Mutating a nanobody against an ABM domain-containing protein

The surface covered by this nanobody consisted of a helix, a short loop and the strand that follows it, on an ABM domain-containing protein from Pseudomonadota. All structures and binding outcomes described here were predictions, with no experimental measurements behind them.

Target sequence: MIIRSAVLEGEVPEADRAHFDRQMRETVLPAIRRYPGIRDVKLRWAAEQEAGAPPVYVVFDLHFDSLEAMHQALASEIRQEVRQQLGTIMPLFQGRVYHLVMSQDA

Starting nanobody sequence: EVQLVESGGGLVQPGRSLTLSCAASGFPVSTWIMGWYRQAPGKQRELVAAIFDDGTFYADSVKGRFTISRDNAKNSIYLQMNSLRPEDTALYYCAAKDISSPKSYWGQGTQVTVSS

Folding the sequences together gives this model.
């Protein structure tokens, strides 16, 4: 199992937070679920930040059977829709985004 | 070195139009988050419009009146401001950010004044 995590490290200003979170849950997440070959997507919101930990806001975990399945999904027409939807709200995010592509033991 | 230079501000009457320009150097506008912010006296700076990848964002107060655009060949972004209102009066800033970094870069600002 391959898990591609998009880690959003930072914050959203209070005035924009409700809109940002709603668009992630109601627009971006459903579009990600339509990636060809995707097995699951988990949206994990930061509940608590322990001392010394980075200030993570939210993580998207995309589950694929293989690296090949992941690359096919990311090359699909759905990727353009996801990027367009993210483009409407990512300017509100104050922080950085990075990806981790990891193999999960059976 | 990242630099952003705004131009095109001025004094205009309500209902008129104005185009702001931002020339960028030190990075490609095509792959960064590019935006226009404004700050009126006594108010907090607010995001007005942004362009990232194939998506755009507009604040509710400017939707249908303002249009952000990008010219990759000139490494520039623009803000077309139509149907200007007195409440659009502000110092307008061009801003840029690489999504992989928390750092934002800002221009010096260009003043837009909408007054009869």
């Amino acid at each position: 199992m391959i898990i591609r995590s998009a880690v959003l490290e930072g914050e959203v200003p209070e005035a924009d937070r409700a809109h940002f979170d709603r668009q992630m849950r109601e627009t971006v997440l459903p579009a990600i679920r339509r990636y060809p070959g995707i097995r699951d997507v988990k949206l994990r919101w930061a509940a608590e930040q322990e001392a010394g930990a980075p200030p993570v806001y939210v993580v998207f975990d995309l589950h694929f059977d293989s690296l090949e399945a992941m690359h096919q999904a990311l090359a699909s027409e759905i990727r353009q829709e996801v990027r367009q939807q993210l483009g409407t709200i990512m300017p509100l995010f104050q922080g950085r985004v990075y990806h981790l592509v990891m193999s999960q033991d059976a | 070195e990242v630099q952003l230079v705004e131009s095109g501000g001025g004094l205009v009457q309500p209902g008129r139009s104005l185009t702001l320009s931002c020339a960028a150097s030190g990075f490609p506008v095509s792959t960064w988050i590019m935006g226009w912010y404004r700050q009126a006296p006594g108010k907090q700076r607010e995001l007005v419009a942004a362009i990232f990848d194939d998506g755009t964002f507009y604040a509710d107060s400017v939707k249908g009146r303002f249009t952000i655009s990008r010219d990759n060949a000139k490494n520039s972004i623009y803000l077309q401001m139509n149907s200007l209102r007195p409440e659009d009066t502000a110092l307008y800033y061009c801003a840029a950010k690489d999504i992989s970094s928390p750092k934002s870069y800002w221009g010096q600002g260009t003043q837009v004044t909408v007054s009869s």

Residues are numbered sequentially along each chain, not by an antibody scheme. Each variant was made from the best design so far and compared with it.

F52L shortened Phe52, in the binder's CDR2 loop, which lay against Gly87 and Met90 of the target helix. The mutation compromised predicted affinity and was dropped. The variant could not be placed reliably on the target, perhaps because leucine covered less of the flat patch that glycine leaves on a helix.

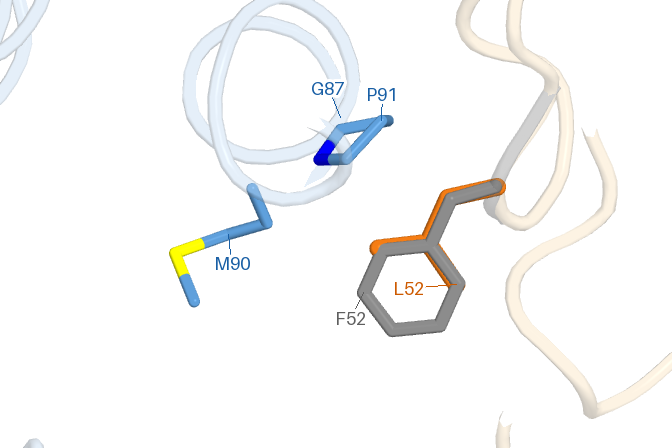
F52L overlaid on the earlier design's pose, with the old side chain gray, the new one orange, and target residues Gly87, Met90 and Pro91 blue. Only one of the repeated predictions is pictured each time, with dashes for its possible hydrogen bonds; the description keeps to bonds found in a majority of the models.

D54F replaced CDR2's Asp54, which only grazed target Gln84. The computed outcome was no real change in binding, so aspartate stayed. The new ring rested on Gln84, showing that added contact need not bring a benefit.

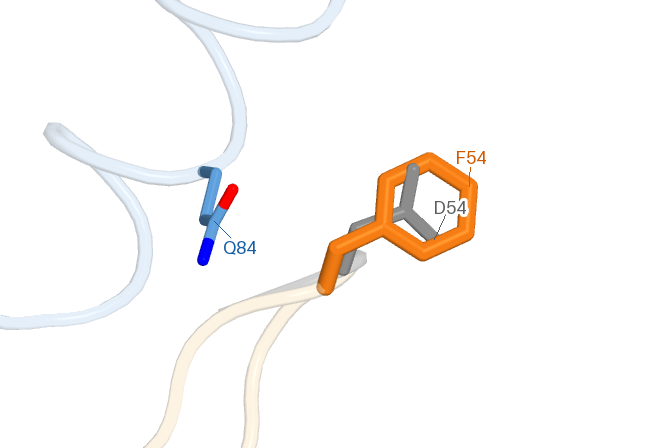
D54F beside target Gln84.

G55D gave a charged side chain to CDR2's Gly55, which lightly touched target Gln84, Gly87 and Thr88. The predicted verdict was an impaired binder, and glycine was retained. No dependable binding geometry emerged; aspartate may have crowded the helix or strained the loop's turn.

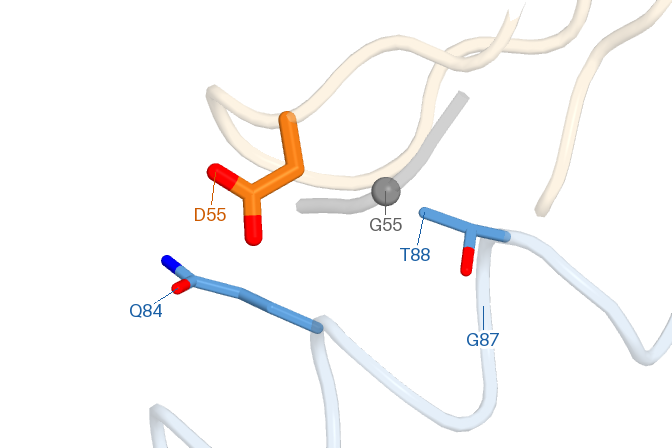
G55D with target Gln84, Gly87 and Thr88.

I33W enlarged Ile33 in CDR1, which pressed against target Pro91. The modelled binding outlook was strongly negative, and the variant was discarded. Its position on the target was uncertain. Binder residues Leu47 and Ala50 had also bordered Pro91, probably leaving little room for tryptophan.

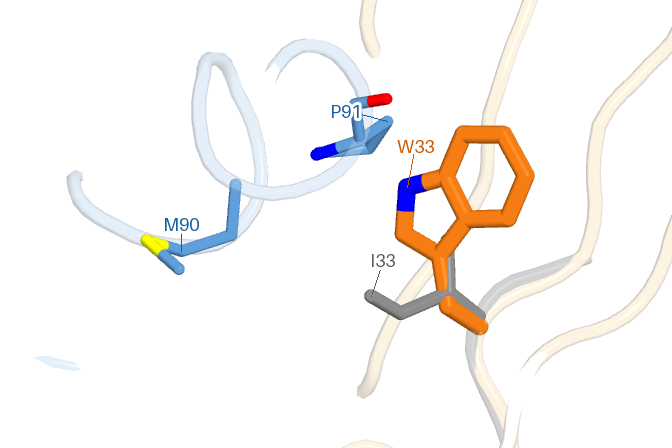
I33W overlaid on the earlier pose, with target Met90 and Pro91.

I99R changed CDR3's Ile99, which nestled against target Met90 and Val97 and hydrogen-bonded to Val97, backbone to backbone. The mutation weakened predicted binding and was not kept. Arginine preserved the backbone bond but lost the packing, suggesting that the hydrophobic side chain mattered in its own right.

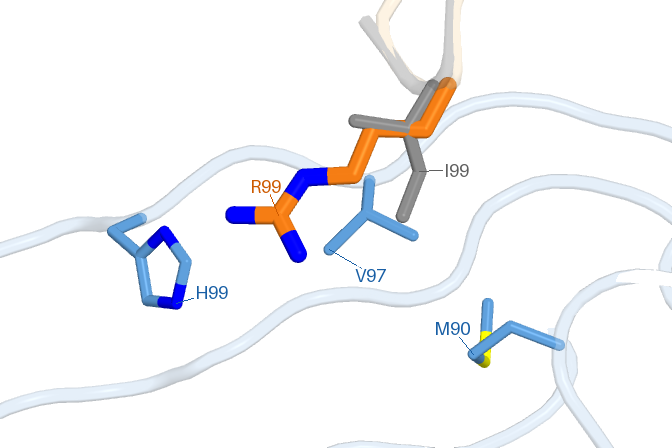
I99R with target Met90, Val97 and His99.

S104R lengthened CDR3's Ser104, which had no consistent contact with the target. Introduced into the binder, it improved computed affinity and was carried forward. Arg104 hydrogen-bonded to target Gln94 and the backbone of Pro91, its long side chain apparently reaching partners too distant for serine.

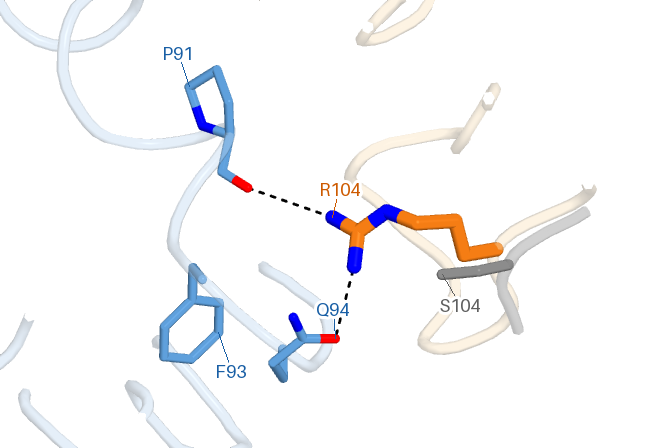
S104R with target Pro91, Phe93 and Gln94.

T56N exchanged CDR2's Thr56, which skimmed target Gly87 and Thr88, for another small polar residue. The outcome was essentially unchanged predicted binding, and threonine remained. Asparagine made the same faint contacts, as might be expected at the rim of an interface.

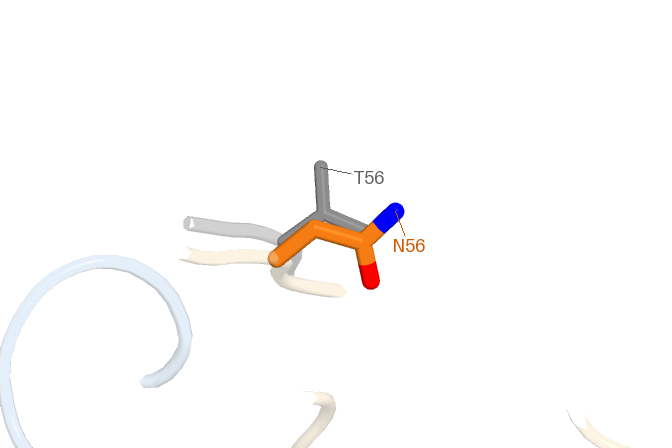
T56N, with no target residue near enough to draw.

I33L+S100D altered CDR1's Ile33, now seated against target Met90 and Pro91, and CDR3's Ser100, which brushed target Arg96 and Val97. The pair was predicted to be a severely impaired binder and was set aside. No reliable complex was obtained. Leucine's different branching may have spoiled the fit around Pro91, but the aspartate could also have been responsible.

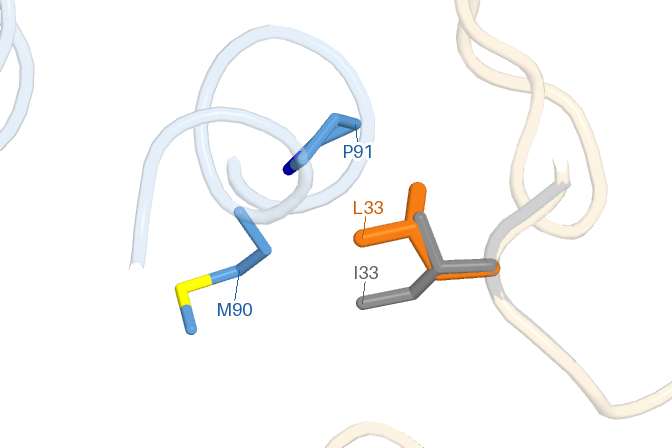
I33L overlaid on the earlier pose, with target Met90 and Pro91.

F57Y added a hydroxyl to CDR2's Phe57, whose ring leaned on target Leu92. The computed outlook for binding was neutral, so phenylalanine stayed. Tyrosine met Leu92 too, suggesting that the shared ring supplied the useful contact.

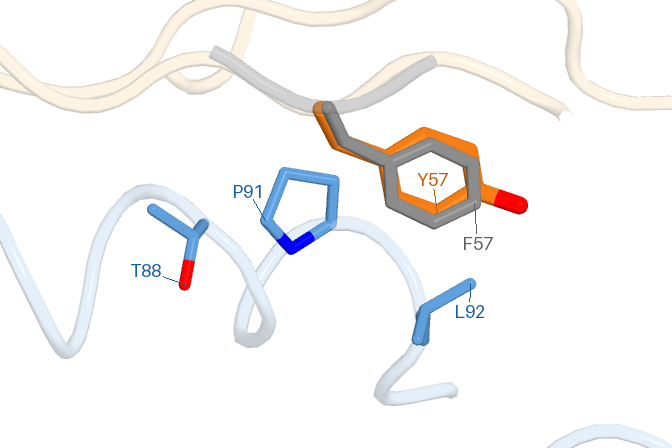
F57Y with target Thr88, Pro91 and Leu92.

D53Y removed the charge of CDR2's Asp53, which lay against target Arg83 and formed a salt bridge with it. The mutation improved predicted binding and joined S104R in the best design so far. Tyr53 still packed against Arg83, without the salt bridge. An aromatic ring can lie along arginine and is less costly to withdraw from water than a carboxylate, which may explain the gain.

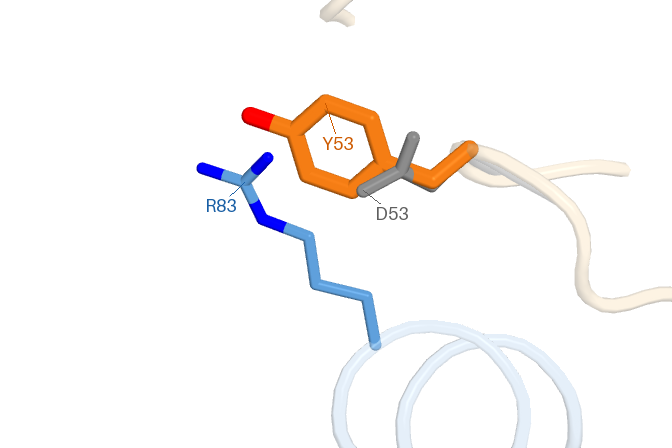
D53Y beside target Arg83.

P102Q replaced CDR3's Pro102, which sat on Gly95 and Arg96 of the target strand. It left modelled affinity badly compromised and was rejected. Glutamine touched the same residues, so the contacts did not explain the loss.

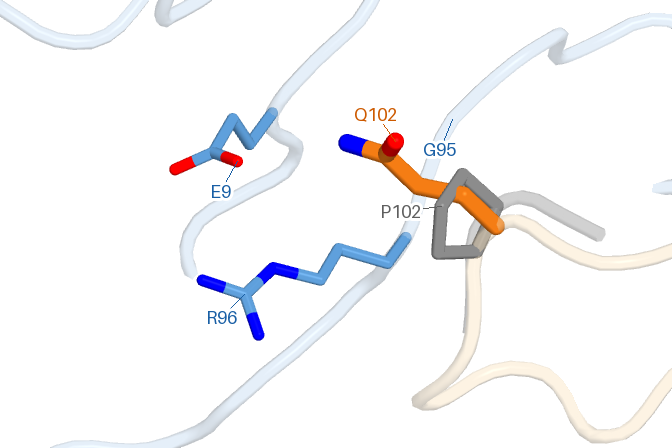
P102Q with target Glu9, Gly95 and Arg96.

P102L put a branched hydrophobic residue in place of the same proline over target Gly95 and Arg96. The predicted outcome was a loss of binding, and proline stayed. Leucine also preserved those contacts. Since polar and hydrophobic replacements both fell short, proline's restraint of the loop backbone was plausibly what counted.

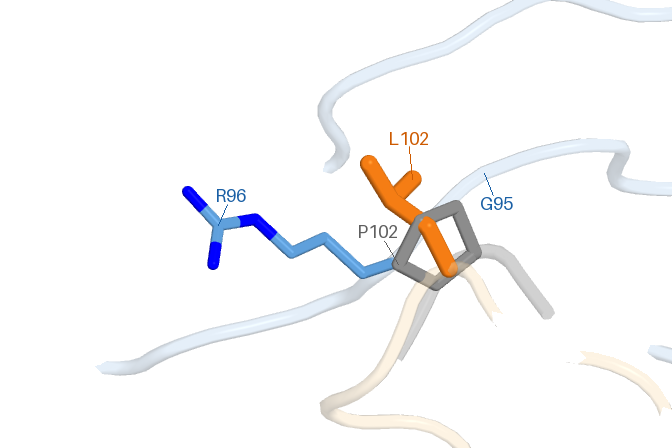
P102L with target Gly95 and Arg96.

F52Y+Y53R changed neighbors in CDR2: Phe52, which covered target Gly87 and Met90, and Tyr53, which lay against target Arg83. The computed verdict was a weaker binder, and neither mutation was kept. Tyr52 maintained the ring's contacts, while Arg53 packed against Arg83, bringing positive charges together. Repulsion was a likely cause, although the new hydroxyl could have contributed.

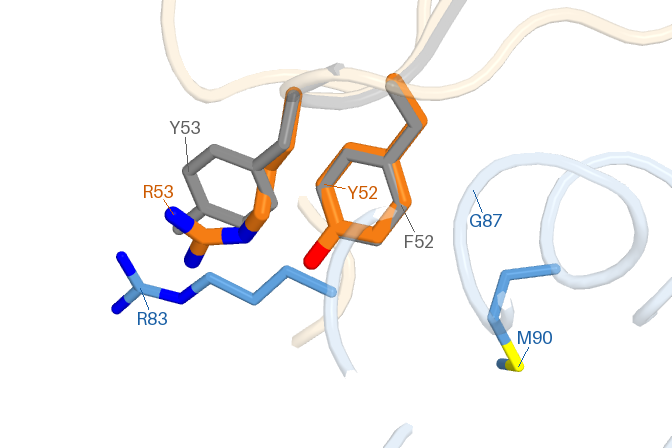
F52Y+Y53R with target Arg83, Gly87 and Met90.

F52W+D54G enlarged the binder's Phe52 over target Gly87 and Met90 and removed the side chain of Asp54, which scarcely reached target Gln84. The predicted binding outlook was positive, and both mutations were carried forward. Trp52 kept the earlier contacts and extended to target Leu86, while Gly54 stayed in marginal contact with Gln84. Broader coverage of the helix may have helped, as may glycine's freedom in the turn; neither mutation was tested alone.

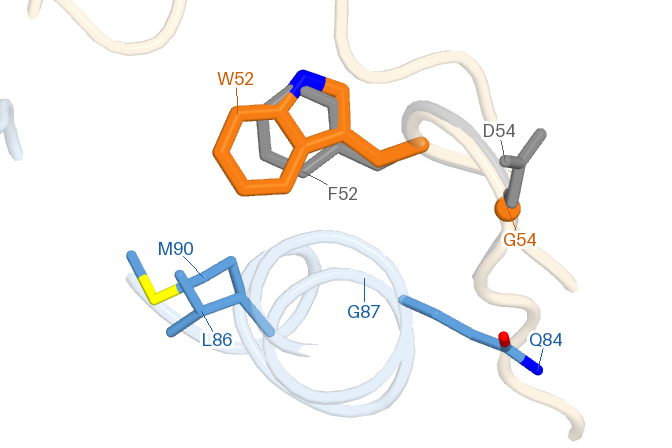
F52W+D54G with target Gln84, Leu86, Gly87 and Met90.

G54H restored a side chain at the binder's Gly54, on the edge of target Gln84. It weakened computed binding, so glycine remained. Histidine only grazed target Gln80 and Gln84, which offered no clear explanation. Bulk alone seemed an insufficient reason, since phenylalanine had been tolerated here in the starting loop.

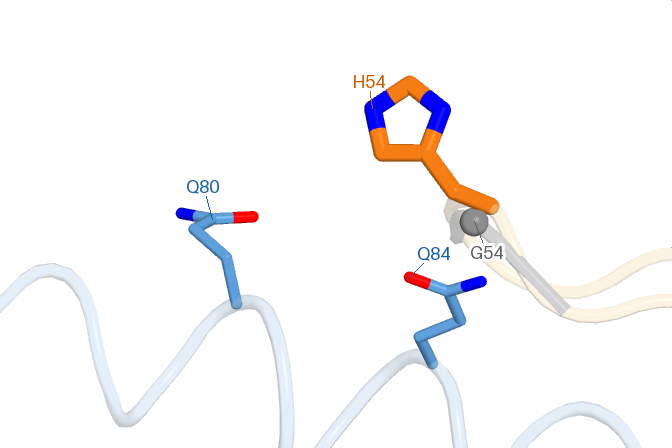
G54H with target Gln80 and Gln84.

P102L was then made in the design carrying Trp52 and Gly54, where the binder's Pro102 still rested on target Gly95 and Arg96. In this setting it sharply reduced predicted affinity and was discarded. This time no trustworthy bound arrangement emerged, consistent with proline helping to hold CDR3 in shape.

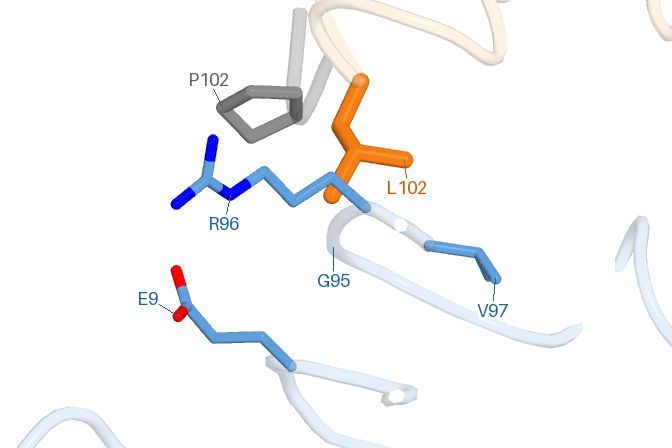
P102L overlaid on the earlier pose, with target Glu9, Gly95, Arg96 and Val97.

The best design overall carried F52W+D53Y+D54G+S104R. It was predicted to bind far better than the starting nanobody, and its interface was modelled with confidence.

Final sequence: EVQLVESGGGLVQPGRSLTLSCAASGFPVSTWIMGWYRQAPGKQRELVAAIWYGGTFYADSVKGRFTISRDNAKNSIYLQMNSLRPEDTALYYCAAKDISSPKRYWGQGTQVTVSS

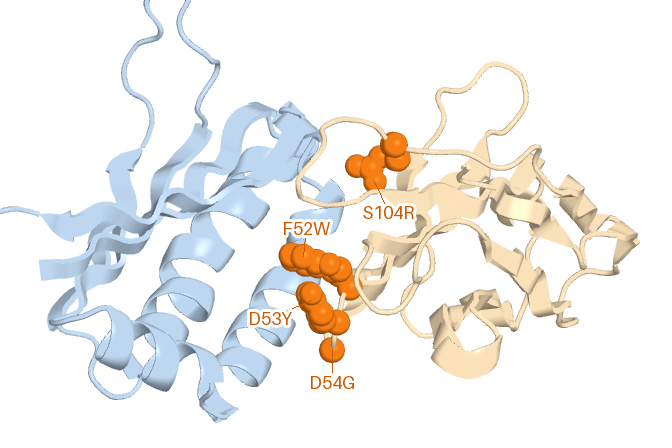
The whole final complex, with the target pale blue, the binder pale orange, and side chains that differ from the start shown as orange spheres.

Along the target helix, the predictions favored aromatic side chains from the binder: Tyr53 against Arg83, Trp52 across Leu86, Gly87 and Met90, and phenylalanine or tyrosine at position 57 against Leu92. They favored glycine at binder position 55 and, in combination with Trp52, at position 54. Target Pro91 was cradled by the binder's aliphatic Ile33 and Ala50 and its framework residue Leu47.

Along the target strand, the preferred binder used hydrophobic Ile99 for packing and backbone pairing with Val97, Lys97 to hydrogen-bond to the Gly95 backbone, and Pro102 to cover Gly95 and Arg96. Arginine was favored over serine at binder position 104, although its hydrogen bonds were not among the final model's main contacts. The predictions argued against replacing Pro102, and against tryptophan at binder position 33, leucine at 52, histidine at 54, aspartate at 55 and arginine at 99. More tentatively, they disfavored a positive charge facing target Arg83.